Target, the uncharacterized 11.5 kDa protein of the IAP2-VLF1 intergenic region of Autographa californica nuclear polyhedrosis virus: MNTSVDVVTKLIHLQNNVLDIMREVDQYLNSDTPDYTIESLNAPGKQFDFLDEMLTKKLIESNAIVFDEKSKNLKIIHNNINMCLNWCINLITIKHYVQ

Starting design, an 88-residue minibinder: MTAESIAKLLREAAKEFKENPELDADEFQKKLIEITREALELMKKKGQSIQDEYEFMHNFMSFVLYVVLGQAKLAEKAIEKIEKVLSQ

This is the structural model for those sequences.
């Protein structure tokens, strides 16, 4: 293999992936309006499971990135990606369970 | 908190990052987390939609990137979009 992916490239790709997942989260939250009540026990769980798995895998991928902790800029970008991923997980979790 | 006060906090954070070369990354991130929590509480109190939360997160992620890259004009545009979302 002639190509190596450096940390900056990994973080940019991860950020772009997170933005794409956020779009799918938005569609889930909006397309899944009011017919999910306490009695809705079976259909929406599959989309939640898919998004939860995608977001969790990206969080694991993000936490596996090894980079120079002395780089203030990379550390801040990385932490911001994690914060956004955790926010998305919280949103879909609240929607799924607090209905 | 108000949309205007949150925008002010974001501008102050951007100024601090730009003007303080010894700024600790962990302390800066704690400040960012506190600002996002205040924005979440504001949107919850106002009953804003999940689409509003998405737009906030999108522009906040851009804001942080632009601040780190030293793109002050783009960071300010992101703040203006955040303030608009939080104001309805």
């Amino acid at each position: 293999m002639n190509t190596s992916v450096d940390v900056v490239t990994k973080l940019i790709h991860l950020q772009n992936n997170v933005l794409d997942i956020m779009r799918e989260v938005d569609q889930y939250l909006n397309s899944d309006t009011p017919d999910y009540t306490i009695e809705s026990l079976n259909a929406p769980g599959k989309q939640f499971d898919f998004l939860d798995e995608m977001l969790t895998k990206k969080l694991i991928e993000s936490n596996a990135i090894v980079f120079d902790e002395k780089s203030k800029n990379l550390k801040i970008i990385h932490n911001n990606i994690n914060m956004c991923l955790n926010w998305c997980i919280n949103l879909i979790t609240i929607k799924h369970y607090v209905q | 908190m108000t949309a205007e006060s949150i925008a002010k906090l974001l501008r102050e954070a951007a100024k601090e990052f730009k003007e303080n070369p010894e700024l600790d990354a962990d302390e800066f991130q704690k400040k960012l987390i506190e600002i996002t929590r205040e924005a979440l509480e504001l949107m919850k109190k106002k009953g804003q939609s999940i689409q509003d939360e998405y737009e906030f997160m999108h522009n906040f992620m851009s804001f942080v990137l632009y601040v780190v890259l030293g793109q002050a004009k783009l960071a300010e545009k992101a703040i203006e979009k955040i303030e608009k979302v939080l104001s309805q």

The target's site is helical, with nonpolar residues such as Met22, Ile76, Met83 and Trp87 alongside polar Gln15, Arg23, Asp26 and Asn80. All structures and binding effects described here are computed, and none is measured in a laboratory.

Q: Binder Tyr54, in helix 3, rests against target Met22 and Asp26. How does Y54R compare with the start?

A: It is a predicted gain and becomes the best design so far. Arg54 keeps both contacts and adds a salt bridge to Asp26. The charge pairing may help, as may replacing a rigid aromatic ring.

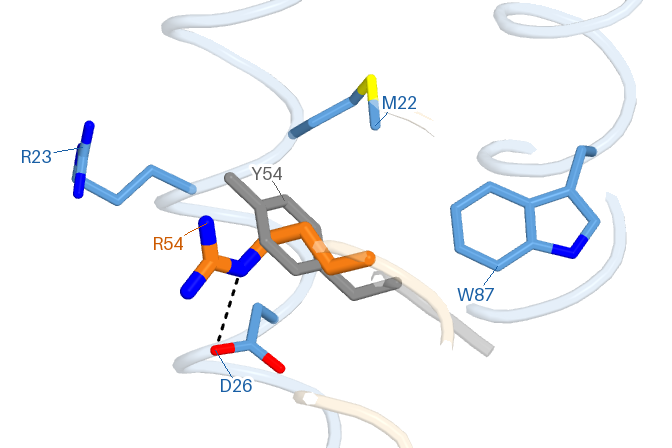
Y54R is shown with target Met22, Arg23, Asp26 and Trp87, with the old side chain gray, the new one orange and target residues blue. Only one of the repeated predictions is pictured each time, with dashes for its possible hydrogen bonds; only those that persist from model to model count as bonds in the text.

Q: Binder Met61, in helix 3, touches target Gln15, Ile81 and Cys84, with a backbone hydrogen bond to Gln15. What does M61A do?

A: It is predicted to be tolerated, but is not carried forward. Ala61 makes backbone hydrogen bonds to target Gln15 and Asn80, perhaps offsetting the lost packing.

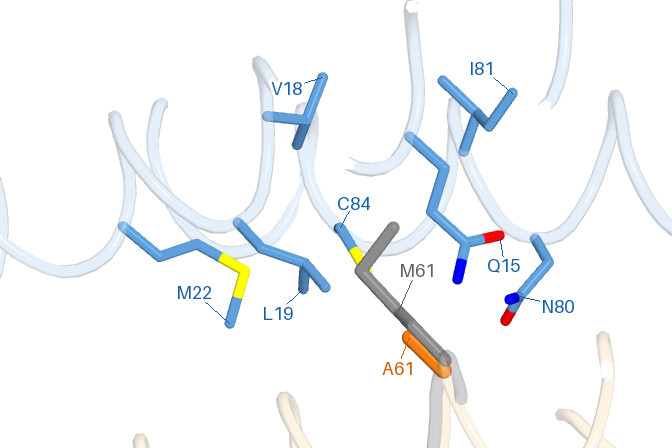
M61A is shown with target Gln15, Asn80, Ile81 and Cys84.

Q: Binder Leu65, in helix 3, lies against target Ile12 and Ile77. How does L65W fare?

A: Predicted affinity is about the same, so leucine stays. Trp65 also reaches target Val8 and Leu11 and hydrogen-bonds to Gln15, but binder Met61 loses its bond to Gln15. These changes may cancel.

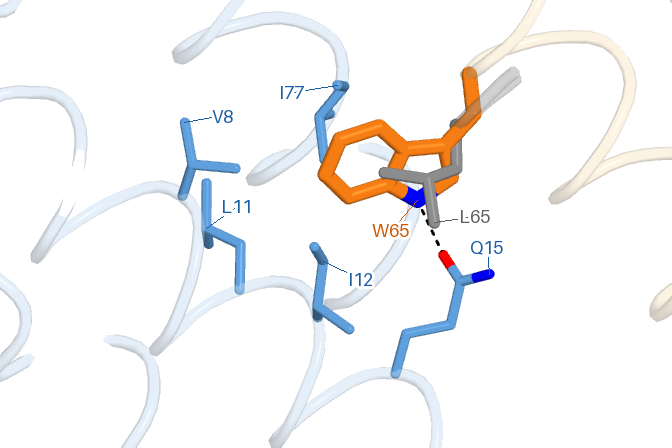
L65W is shown with target Val8, Leu11, Ile12, Gln15 and Ile77.

Q: Binder Phe17, in helix 1, contacts target Lys72 and Ile76. What follows from F17W?

A: The substitution is predicted to be neutral and is set aside. Trp17 keeps both contacts and adds target Asn73, apparently to little effect.

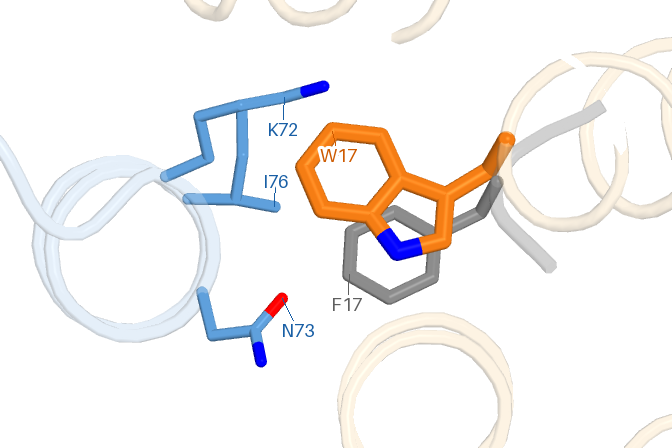
F17W is shown with target Lys72, Asn73 and Ile76.

Q: Binder His58, in helix 3, leans on target Leu19. What is the effect of H58E?

A: It is expected to enhance affinity and joins Y54R in the best design so far. Glu58 still touches Leu19, so the contacts do not explain the result. Its negative charge may suit target Arg23.

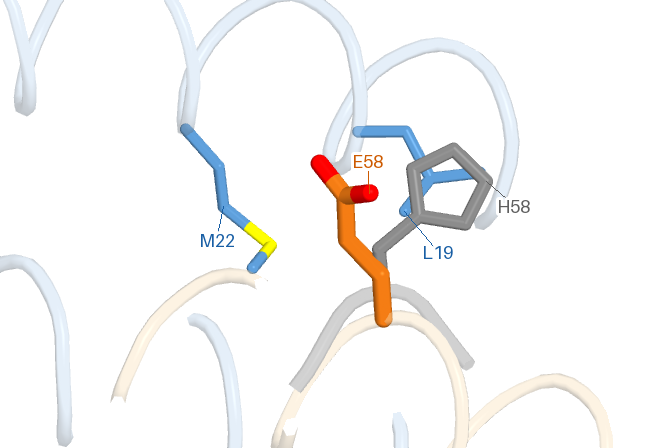
H58E is shown with target Leu19 and Met22.

Q: Binder Met61 now meets target Gln15, Val18 and Cys84. What does M61A do in this design?

A: It brings a large predicted gain and is kept. Ala61 makes a backbone hydrogen bond to Gln15, while binder Ile50, Glu53 and Arg54 all gain contact with target Trp87. The smaller side chain may let helix 3 settle differently. This candidate differs from the earlier M61A candidate only by H58E, so the substitution's value appears to depend on its surroundings.

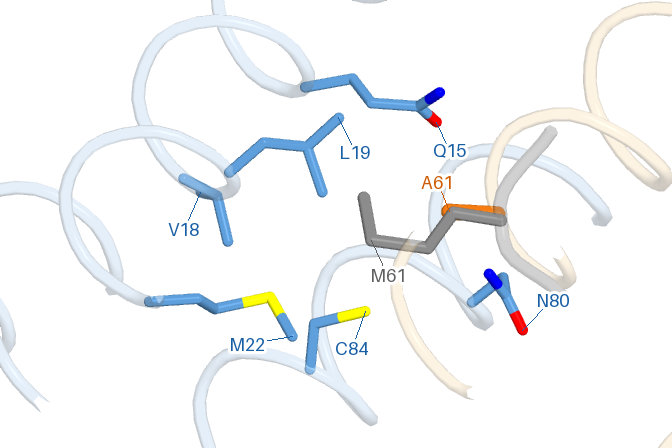
M61A is shown with target Gln15, Val18 and Cys84.

Q: Binder Arg54 touches target Met22, Arg23, Asp26 and Trp87, pairing with Asp26 but lying near the like charge of Arg23. How does R54A fare?

A: It is predicted to be severely damaging, and arginine stays. Ala54 only grazes target Asp26, Leu29 and Leu91, and binder Ile50 loses contact with Trp87. A methyl group is probably too small to fill this space.

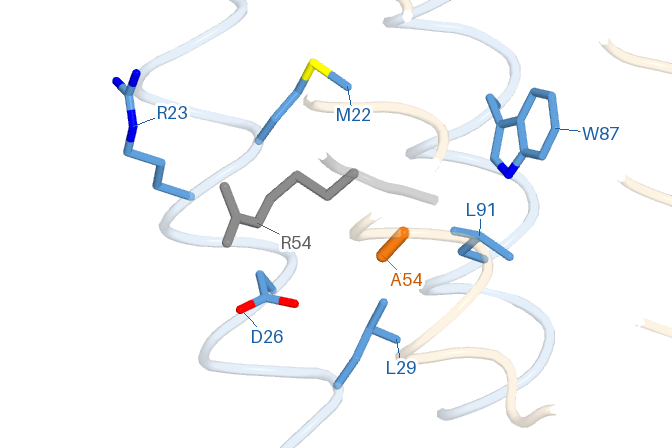
R54A is shown with target Met22, Arg23, Asp26 and Trp87.

Q: Binder Ala61 makes a backbone hydrogen bond to target Gln15. What happens with A61S?

A: It is expected to reduce affinity sharply, so alanine remains. Ser61 keeps that bond and adds hydrogen bonding to target Asn80, but binder Phe60 and Val64 lose contact with target Asn80 and Ile76, respectively. The hydroxyl may be costly to bury or may disturb neighboring packing.

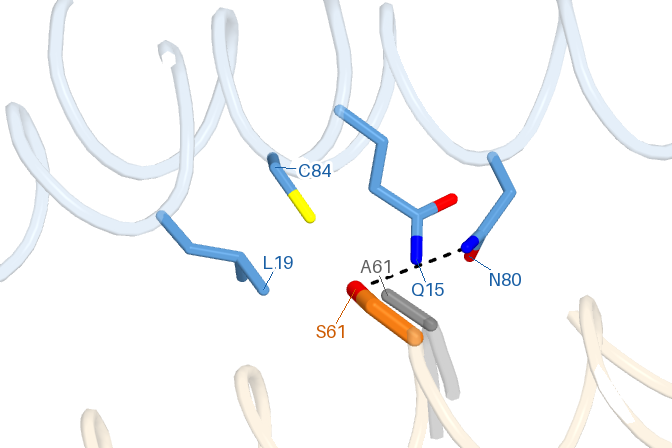
A61S is shown with target Gln15, Leu19, Asn80 and Cys84.

Q: Binder Arg54 spans target Met22, Arg23 and Trp87 and forms a salt bridge with Asp26. What does R54N do?

A: Little change is predicted, and the candidate is not adopted. Asn54 hydrogen-bonds to the target's Trp87 and Met22 backbone and touches its Leu29 and Leu91. These contacts plausibly make up for the salt bridge.

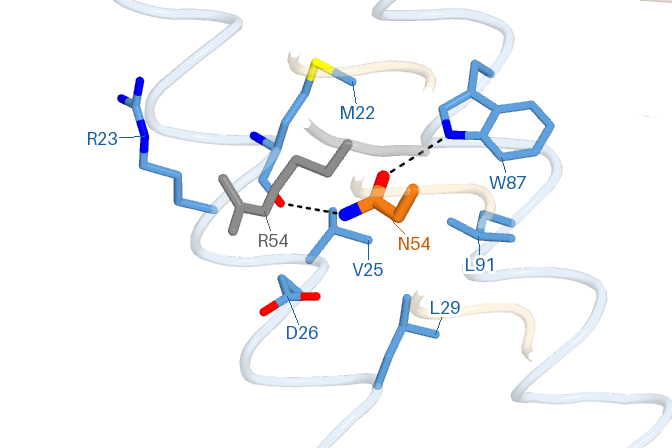
R54N is shown with target Met22, Asp26, Leu29, Trp87 and Leu91.

Q: Binder Gln51, in helix 3, makes glancing contact with target Asp26. How does Q51T compare?

A: It is predicted to be advantageous and enters the best design so far. Thr51 sits against Asp26 and hydrogen-bonds to it and to target Asn30. The shorter side chain seems to place its hydroxyl well for this polar patch.

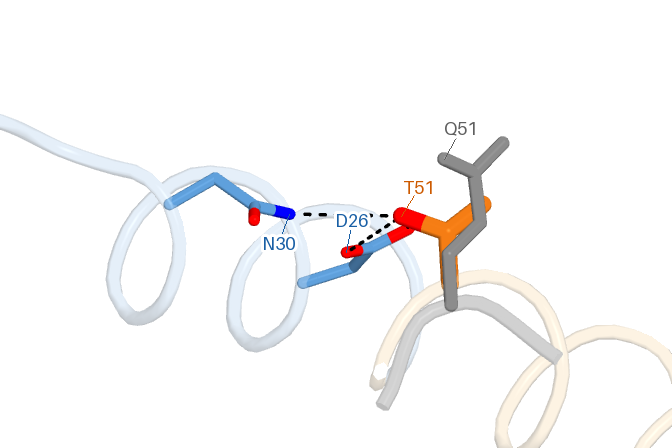
Q51T is shown with target Asp26 and Asn30.

Q: Binder Phe17 now rests on target Asn73. What is the effect of F17V?

A: It is predicted to be tolerated, though phenylalanine stays. Val17 makes a backbone hydrogen bond to target Lys72, which binder Asn20 and Leu23 also engage. This region seems able to adjust to losing the ring.

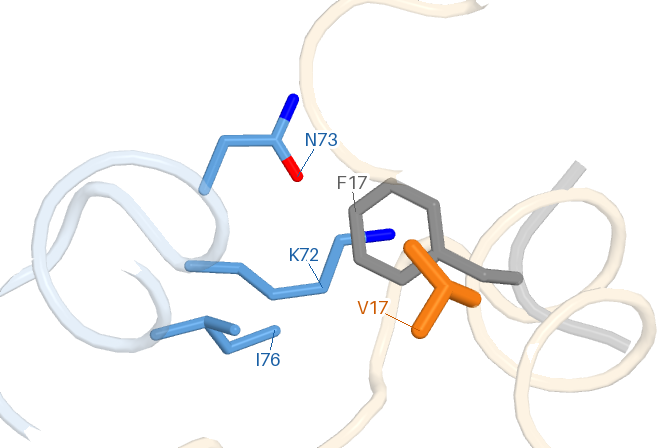
F17V is shown with target Lys72, Asn73 and Ile76.

Q: Binder Ile50, in helix 3, nestles against target Leu29, Trp87 and Leu91. What follows from I50V?

A: Expected affinity hardly moves, and isoleucine is retained. Val50 loses Leu91 but keeps Leu29 and Trp87, which may be enough nonpolar contact.

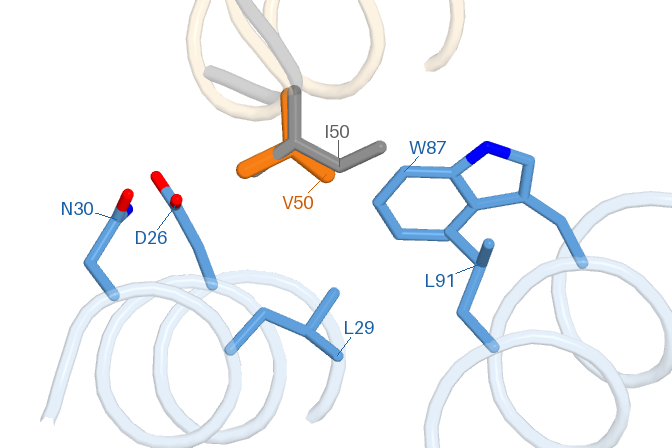
I50V is shown with target Leu29, Trp87 and Leu91.

Q: With binder Phe17 still against target Asn73, how does F17H fare?

A: The prediction is neutral, leaving the best design so far unchanged. His17 hydrogen-bonds to Asn73 and binder Glu22 engages target Ser71 and Lys72, but lost nonpolar contacts with target Leu74, Ile76 and Ile77 may offset this.

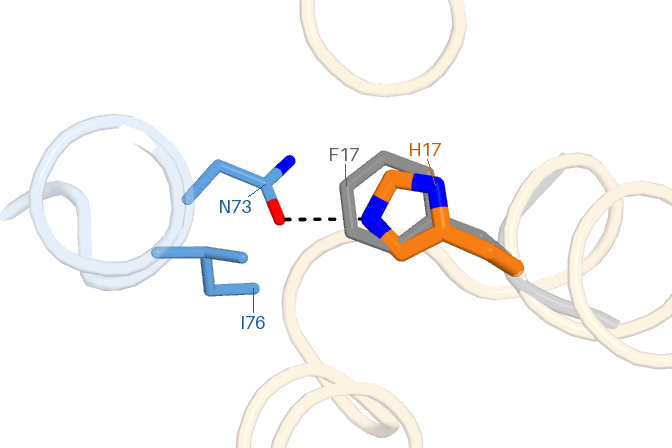
F17H is shown with target Asn73 and Ile76.

Q: Binder Arg54 still contacts target Met22, Arg23 and Trp87 and pairs with Asp26. What happens with R54V?

A: It is predicted to be tolerated and is not carried forward. Val54 touches Met22, Asp26 and Trp87 without a salt bridge, suggesting that fit matters more here than charge.

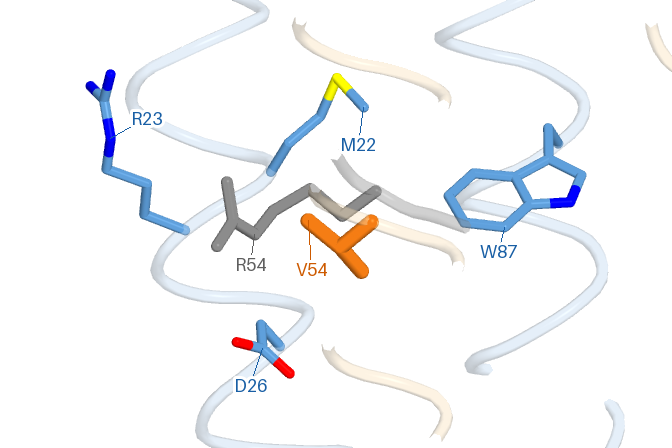
R54V is shown with target Met22, Arg23, Asp26 and Trp87.

The overall best design carries Q51T, Y54R, H58E and M61A, for a large predicted gain over the start: MTAESIAKLLREAAKEFKENPELDADEFQKKLIEITREALELMKKKGQSITDEREFMENFASFVLYVVLGQAKLAEKAIEKIEKVLSQ

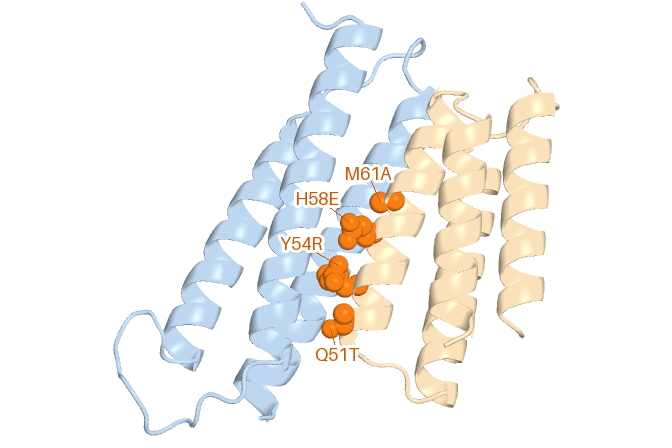
The final complex is shown with the target pale blue, the binder pale orange and the side chains that differ from the start as orange spheres.

The predictions favor an interface carried mainly by binder helix 3. In the confidently modelled final complex, its Met57, Phe60, Val64, Leu65, Val68 and Leu69 cover nonpolar target residues including Ile12, Ile76, Ile77, Met83 and Trp87, with support from helix 2. Of these binder residues only Leu65 is varied, and enlarging it brings no predicted benefit.

Elsewhere on the binder, the predictions favor isoleucine or valine at 50, threonine at 51 for target Asp26 and Asn30, and glutamate at 58, which pairs with target Arg23 in the final model. With that glutamate present, they favor alanine at 61. Position 54 appears to need a side chain that reaches target Met22 and Trp87, as arginine, asparagine and valine all do, while position 17 accepts varied chemistry. The predictions argue most strongly against alanine at 54 and serine at 61.